The target is a ribosomal protein/NADH dehydrogenase domain-containing protein from Hypocreales.

Target sequence: MSAKFAFAKSLKEVRFLFCQTSEQSAAVRSFLTKQYPAIKQANPNTPILLREAAGTLPKVYARFDFGTEKSQSLEGLSDKQIEDTVSGLVTKA

Starting minibinder sequence: PSLWEKLKRLVDEEFESLIVRDASAKSPEEILAGIEAGGYTVILNILAKYFYGKPGEVSEEDVEEVRRLILENKEDFIEFVRRKLEELEEQ

Modelled complex:
């Protein structure tokens, strides 16, 4: 689909944490419902984990080779800002 | 194959990490209880997109159909999730 979400080769796993009902996670929920299929289709061999938990603030984690992990809070970001943040995290080793 | 068997195949083949990885922190019964309580809406929305072949938007009715299929097959769902958790532990 889009090269914007072509995962870095070293990326082993992406994990999203968010609340199923809070307003603080609404943009992350919207982003995932709209874009997960295309992102997964572009990266079929890389697990994308969606963890819904009550009271959890929205956050994305990227796990790379050799146990390196990077994360970014998604709190307060719009759909577009989330898209850009996630793209930057998953396309850059 | 029944609608339920089609849905199970999708979960088994496409979404193992969506449901089963979350289950590494929860029992199958806890996951089902969350589904009954109206949770997992993002995951169910994504499953509905694949189930109905609609990569765009699905309706709330489509999502609730997927939820109903799971809830109509609770015992099989619990066994299915438990089996998949055991398979992951054998990695």
């Amino acid at each position: 689909m889009s090269a914007k979400f072509a995962f870095a080769k070293s990326l082993k796993e992406v994990r999203f944490l968010f609340c199923q009902t809070s307003e603080q996670s609404a943009a992350v929920r919207s982003f995932l419902t709209k874009q997960y299929p295309a992102i997964k289709q572009a990266n079929p061999n890389t697990p994308i984990l969606l963890r819904e938990a009550a009271g959890t603030l929205p956050k994305v984690y990227a796990r790379f080779d050799f146990g390196t992990e990077k994360s970014q809070s998604l709190e307060g970001l719009s759909d577009k800002q989330i898209e850009d943040t996630v793209s930057g995290l998953v396309t850059k080793a | 194959p029944s609608l339920w068997e089609k849905l199970k195949r999708l979960v088994d083949e496409e979404f193992e990490s969506l449901i089963v990885r979350d289950a590494s922190a929860k029992s199958p019964e806890e996951i089902l209880a969350g589904i009954e309580a109206g949770g997992y809406t993002v995951i169910l929305n994504i499953l509905a997109k694949y189930f109905y072949g609609k990569p765009g938007e699905v309706s709330e009715e489509d999502v609730e159909e997927v939820r109903r299929l799971i809830l109509e097959n609770k015992e099989d769902f619990i066994e299915f999730v438990r089996r998949k958790l055991e398979e992951l532990e054998e990695q």

Every statement about binding rests on a prediction of the interface, so structures and outcomes alike are computed rather than measured.

The first mutant changes binder isoleucine 46 to methionine and tyrosine 50 to leucine. Its predicted affinity is much lower than that of the starting design, which serves as the reference until a mutant improves on it. In the reference, both residues lie in helix 3, with Ile46 against target Tyr36 and Tyr50 against target Pro37. The mutant cannot be placed reliably on the target. The branched side chain and the ring may fit this target helix better than their replacements, but the two effects cannot be separated.

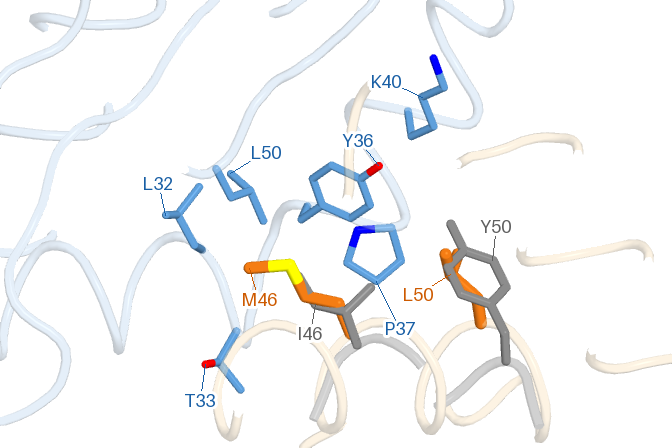
Isoleucine 46 to methionine and tyrosine 50 to leucine, with old side chains gray, new ones orange and target residues, including Tyr36 and Pro37, blue. Dashes in these pictures mark polar contacts in a single prediction; the description keeps to bonds found in a majority of the models.

Changing glutamate 14 to phenylalanine, in binder helix 1, leaves predicted affinity about the same. Glu14 has no stable partner, whereas Phe14 rests against target Lys40, and binder Ser17 gains a hydrogen bond to the backbone of target Ile48. The added contacts bring no evident benefit, and the substitution is not kept.

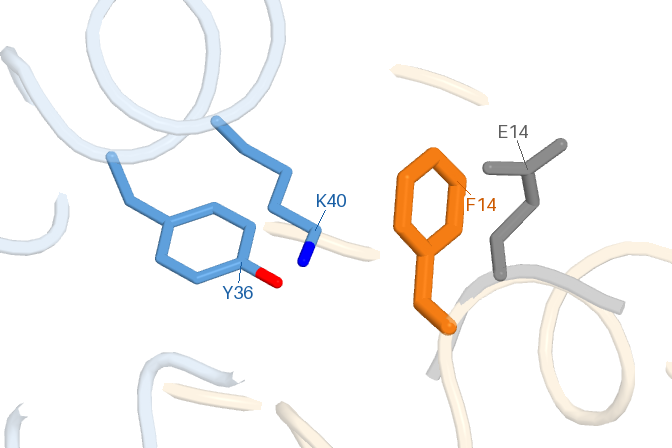
Glutamate 14 to phenylalanine, with target Tyr36 and Lys40.

With lysine 26 to leucine, in a binder loop, predicted affinity is essentially unchanged. Neither side chain engages the target consistently, which probably explains why trading a charge for a hydrophobic group matters so little. The reference keeps Lys26.

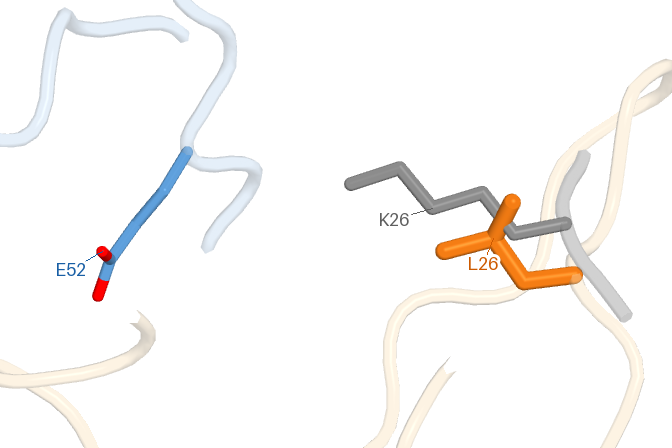
Lysine 26 to leucine, with target Glu52.

The next mutant combines phenylalanine 15 to methionine, in helix 1, with tyrosine 50 to phenylalanine, and its predicted affinity is similar to that of the reference. Met15 reaches target Tyr36, where Phe15 had no persistent contact. Phe50 still meets target Pro37 and adds target Tyr36 and Gln41, while binder Ser17 again bonds to the backbone of target Ile48. The hydroxyl of binder Tyr50 thus appears dispensable, at least in this pairing. Neither substitution is carried forward.

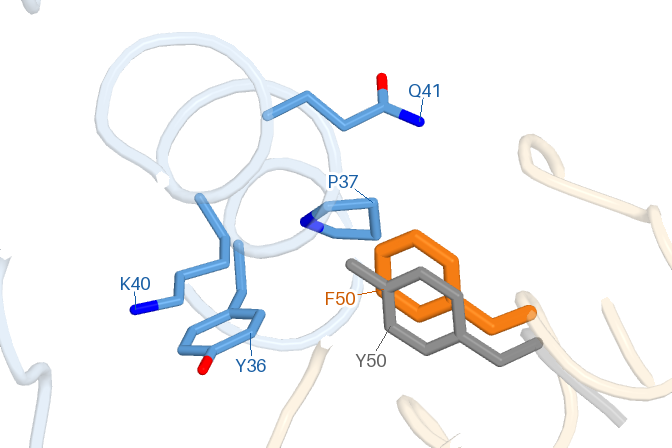
Tyrosine 50 to phenylalanine, with target Tyr36, Pro37, Lys40 and Gln41.

Aspartate 22 to glutamate, together with valine 42 to histidine, gives a far lower predicted affinity. In the reference, loop residue Asp22 only grazes target Arg51. Val42, in helix 3, nestles among target Phe18, Arg29 and Thr33, and its backbone bonds to target Glu52. The mutant has no dependable binding arrangement and is set aside. A larger, polar histidine plausibly fits the valine's site poorly, although Glu22 may contribute.

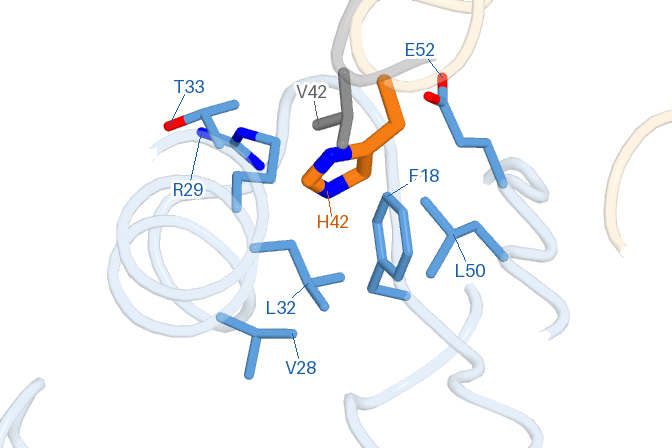
Valine 42 to histidine, laid onto the reference pose, with target residues including Phe18, Arg29, Thr33 and Glu52.

For tyrosine 40 to asparagine with isoleucine 46 to serine, predicted affinity is much lower, and the reference stands. Binder Tyr40, in a loop, bonds through its backbone to target Glu52, while Ile46 offers a hydrophobic surface to target Tyr36. Both replacements are smaller and polar, so lost packing is a reasonable explanation, but the mutant's position is too uncertain to confirm it.

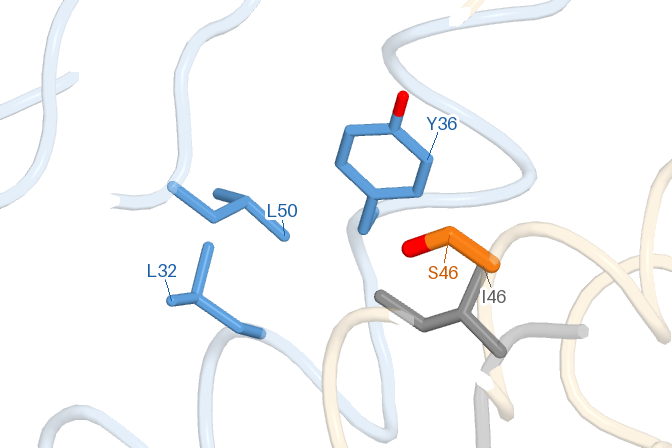
Isoleucine 46 to serine, with target Leu32, Tyr36 and Leu50.

A mutant carrying leucine 18 to phenylalanine and tyrosine 50 to serine has lower predicted affinity and is not retained. Leu18, in binder helix 1, lies against target Tyr36 and Leu50, and binder Tyr50 covers target Pro37. No trustworthy pose emerges after the change. Phenylalanine may crowd the first site, or serine may leave the second uncovered.

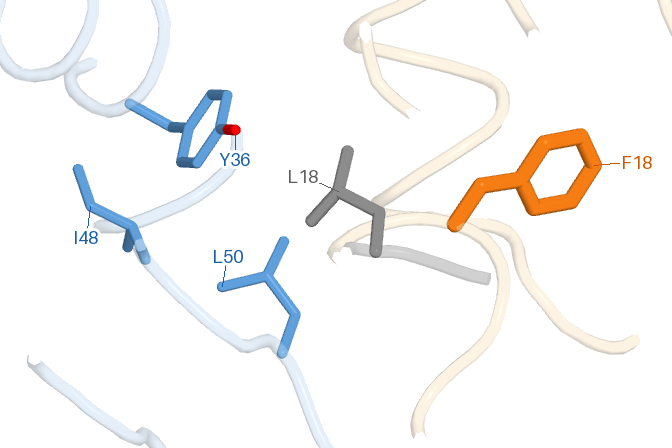
Leucine 18 to phenylalanine, with target Tyr36, Ile48 and Leu50.

Aspartate 22 to tyrosine, valine 42 to leucine and isoleucine 43 to leucine are made together, and predicted affinity is far lower. The reference has Asp22 at the edge of target Arg51, Val42 in the site beside target Phe18, and Ile43 against target Leu50. The mutant's contacts cannot be assigned with confidence. Both helix 3 substitutions preserve hydrophobicity, so shape may matter there, though the bulky loop tyrosine could also be responsible. All three are dropped.

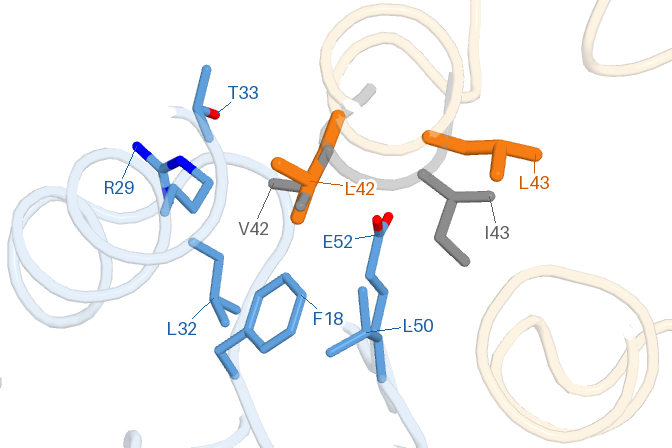
Valine 42 to leucine and isoleucine 43 to leucine, with target residues including Phe18, Arg29, Thr33 and Leu50.

Alanine 25 to threonine, in a binder loop, makes no appreciable difference to predicted affinity. Ala25 brushes target Arg51 and Thr25 has no lasting contact, suggesting that this position contributes little. The starting design remains the reference.

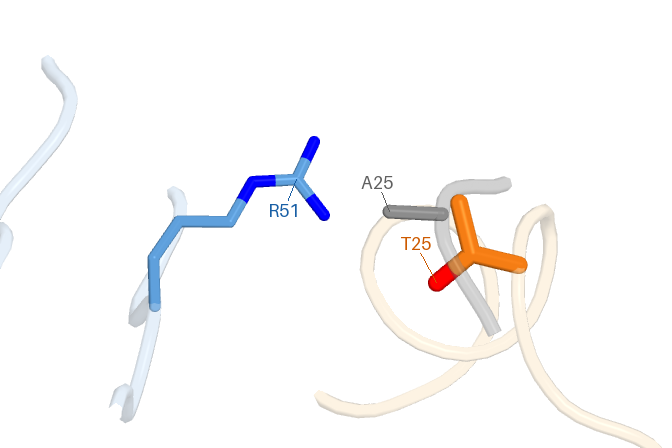
Alanine 25 to threonine, with target Arg51.

With serine 17 to aspartate and aspartate 22 to histidine, predicted affinity is higher, and this mutant becomes the reference. Ser17, in helix 1, only skims target Pro47, Ile48 and Leu49. Asp17 forms a salt bridge with target Lys40, rests on target Pro47 and hydrogen bonds to the backbone of target Ile48. In the loop, His22 lies against target Arg51, which Asp22 hardly reached, and bonds to the backbone of target Leu50. Binder Arg21 also picks up target Pro47. Both the complementary charge and the ring against arginine could help, and their shares are unresolved.

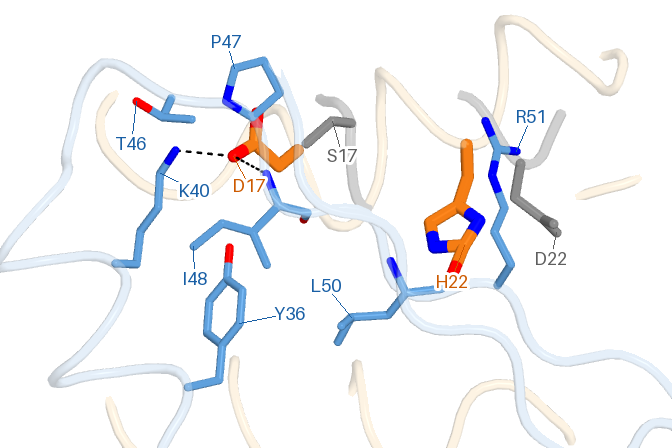
Serine 17 to aspartate and aspartate 22 to histidine, with target residues including Lys40, Pro47, Ile48, Leu50 and Arg51.

Changing valine 20 to glycine, in the loop after helix 1, yields higher predicted affinity and is carried forward. Val20 has no regular partner, and Gly20 makes only a marginal contact with target Arg51, but the surroundings adjust. Binder Glu14 gains a hydrogen bond to target Tyr36, and binder Glu16 meets target Pro47 and bonds through its backbone to target Arg51. Binder Phe15, Arg21 and Ile43 lose contact with target Tyr36, Pro47 and Leu50, respectively. Glycine's conformational freedom may let the neighbouring backbone settle more favorably around target Arg51.

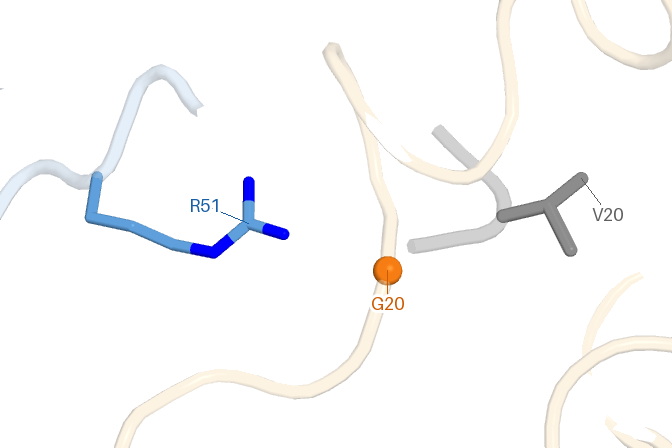
Valine 20 to glycine, with target Arg51.

At the same position, glycine 20 to tryptophan gives lower predicted affinity. The large ring finds no stable partner, and backbone hydrogen bonds disappear from binder Glu16 and Asp17 to target Arg51 and from binder Tyr40 to target Gln20. Together with the valine result, this suggests that the position matters for backbone shape more than for side-chain packing. Gly20 stays.

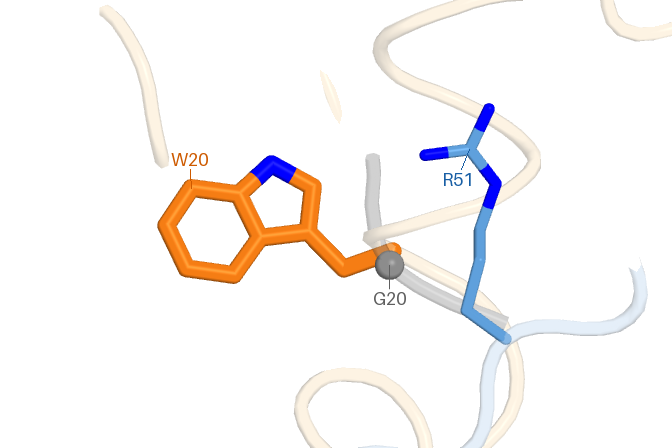
Glycine 20 to tryptophan, with target Arg51.

Glutamate 14 to phenylalanine is next paired with alanine 23 to tyrosine. Predicted affinity is higher, and both enter the reference. Phe14 replaces a hydrogen bond to target Tyr36 with packing against that aromatic residue, and binder Lys49 gains a hydrogen bond to the backbone of target Thr33. Loop position 23 has no consistent contact before or after. Phe14 alone was neutral in the starting design, so the gain may reflect its altered surroundings, an indirect effect of Tyr23, or both.

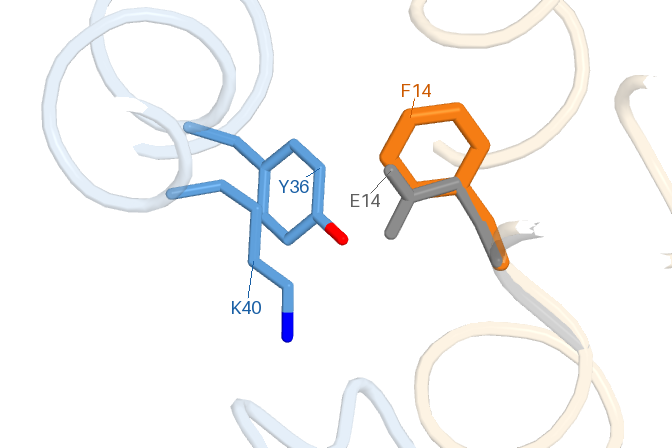
Glutamate 14 to phenylalanine, with target Tyr36 and Lys40.

In helix 3, valine 42 to asparagine with lysine 49 to asparagine results in much lower predicted affinity. Asn42 still touches target Phe18 and hydrogen bonds to target Thr33, but loses the valine's packing against target Arg29 and Thr33. Asn49 lacks the lysine's bond to the backbone of target Thr33. The new polar contact seems not to compensate for reduced packing at one position and shorter reach at the other, and neither substitution is kept.

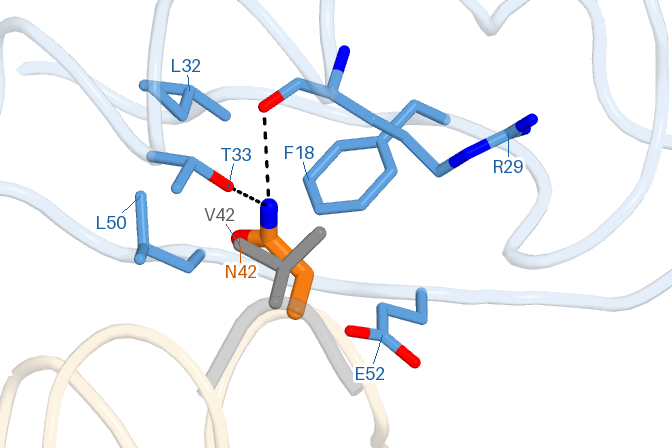
Valine 42 to asparagine, with target residues including Phe18, Arg29 and Thr33.

The combination of glutamate 16 to lysine, isoleucine 19 to leucine and lysine 49 to glutamine has higher predicted affinity and becomes the reference. Each new residue repeats its predecessor's contacts. In helix 1, Lys16 meets target Pro47 and bonds through its backbone to target Arg51, which Leu19 just grazes. Gln49 keeps the bond to the backbone of target Thr33. Elsewhere, binder Asp17 gains packing with target Pro47, and binder Tyr23 with target Leu17. The substituted residues' own contacts do not explain the gain, which may come from a subtle adjustment in fit.

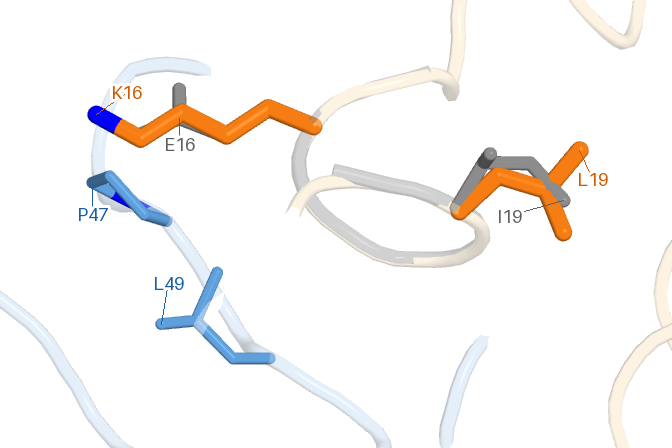
Glutamate 16 to lysine and isoleucine 19 to leucine, with target Pro47 and Leu49.

For aspartate 17 to proline alone, predicted affinity is far lower. In the reference, Asp17 forms the salt bridge to target Lys40, packs against target Tyr36, Pro47 and Ile48, and hydrogen bonds through its side chain or backbone to target Tyr36, Ile48, Leu50 and Arg51. Pro17 has only packing with target Lys40 and a backbone bond to target Leu49. Binder Phe14 loses target Tyr36 and binder Lys16 loses its contacts, although binder Leu18 gains packing with target Tyr36 and a backbone bond to target Leu50. Proline has neither a charge nor a backbone amide hydrogen, and its rigid ring probably disturbs this end of helix 1. Asp17 is retained.

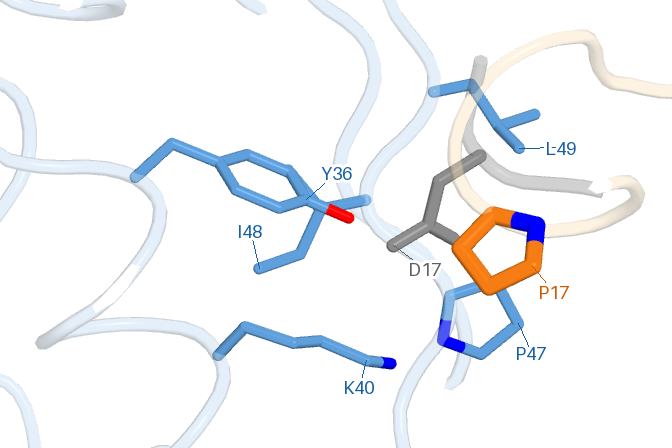
Aspartate 17 to proline, with target Tyr36, Lys40, Pro47, Ile48 and Leu49.

Lysine 16 to leucine, aspartate 17 to lysine and tyrosine 50 to methionine together give a much lower predicted affinity, leaving the reference unchanged. The binder shifts on the target. Leu16 loses the contacts with target Pro47 and Arg51, and Lys17 replaces the aspartate's network with a faint contact to target Leu49. Met50 still meets target Pro37. Binder Tyr23 leaves target Leu17, while binder Leu18 gains target Tyr36. Charge reversal near target Lys40 is a likely cause, though this mutant does not isolate it.

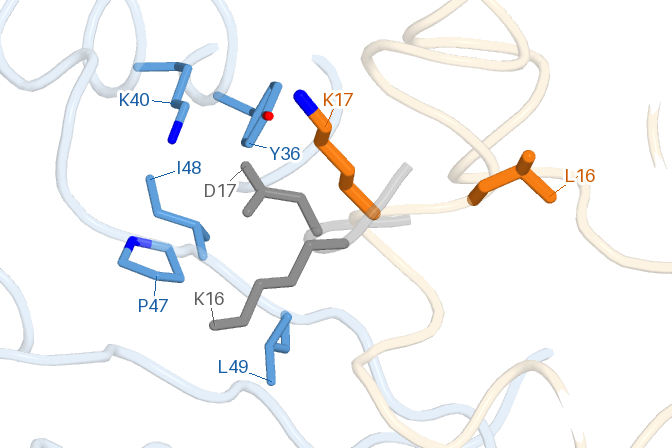
Aspartate 17 to lysine and lysine 16 to leucine, with target Tyr36, Lys40, Pro47, Ile48 and Leu49.

The best design in the series carries Phe14, Lys16, Asp17, Leu19, Gly20, His22, Tyr23 and Gln49. Its predicted affinity is far higher than that of the starting design, and its interface is modelled with confidence.

Final sequence: PSLWEKLKRLVDEFFKDLLGRHYSAKSPEEILAGIEAGGYTVILNILAQYFYGKPGEVSEEDVEEVRRLILENKEDFIEFVRRKLEELEEQ

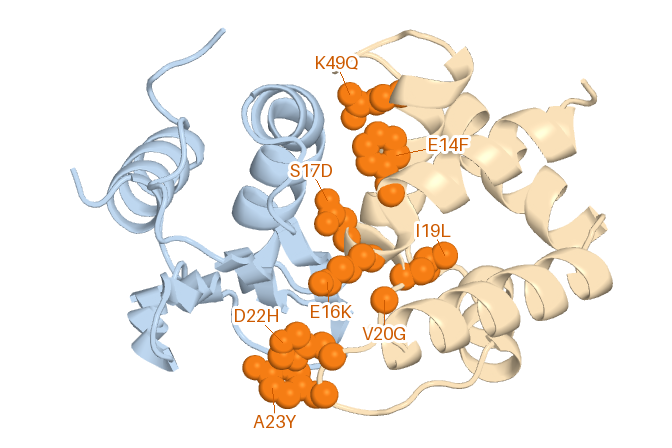
The final complex, with the target pale blue, the binder pale orange and side chains that differ from the start as orange spheres.

The predictions favor a binder that engages this target in two regions. The first centres on an aspartate at binder position 17, which pairs with target Lys40 and hydrogen bonds to target Tyr36 and the strand from Ile48 to Arg51. Around it, hydrophobic Phe14 and Leu18 cover target Tyr36 and Leu50, and Lys16 rests on target Pro47. Glycine is preferred at binder position 20, where its backbone bonds to target Arg51 in the final model. The rings of binder His22 and Tyr23, each introduced alongside another substitution, extend the interface, the former to target Arg15 and Arg51 and the latter to target Leu17.

The second region is binder helix 3, where the evidence comes from combined substitutions. Here the predictions favor a compact valine at 42 against target Phe18, Arg29 and Thr33, isoleucine at 46 against target Tyr36, a hydrogen bond donor at 49 long enough to reach the backbone of target Thr33, and an aromatic ring at 50 over target Pro37. They argue against proline, and probably a positive charge, at binder position 17, against valine or tryptophan at 20, and, more tentatively, against polar or differently shaped side chains at 42 and 46.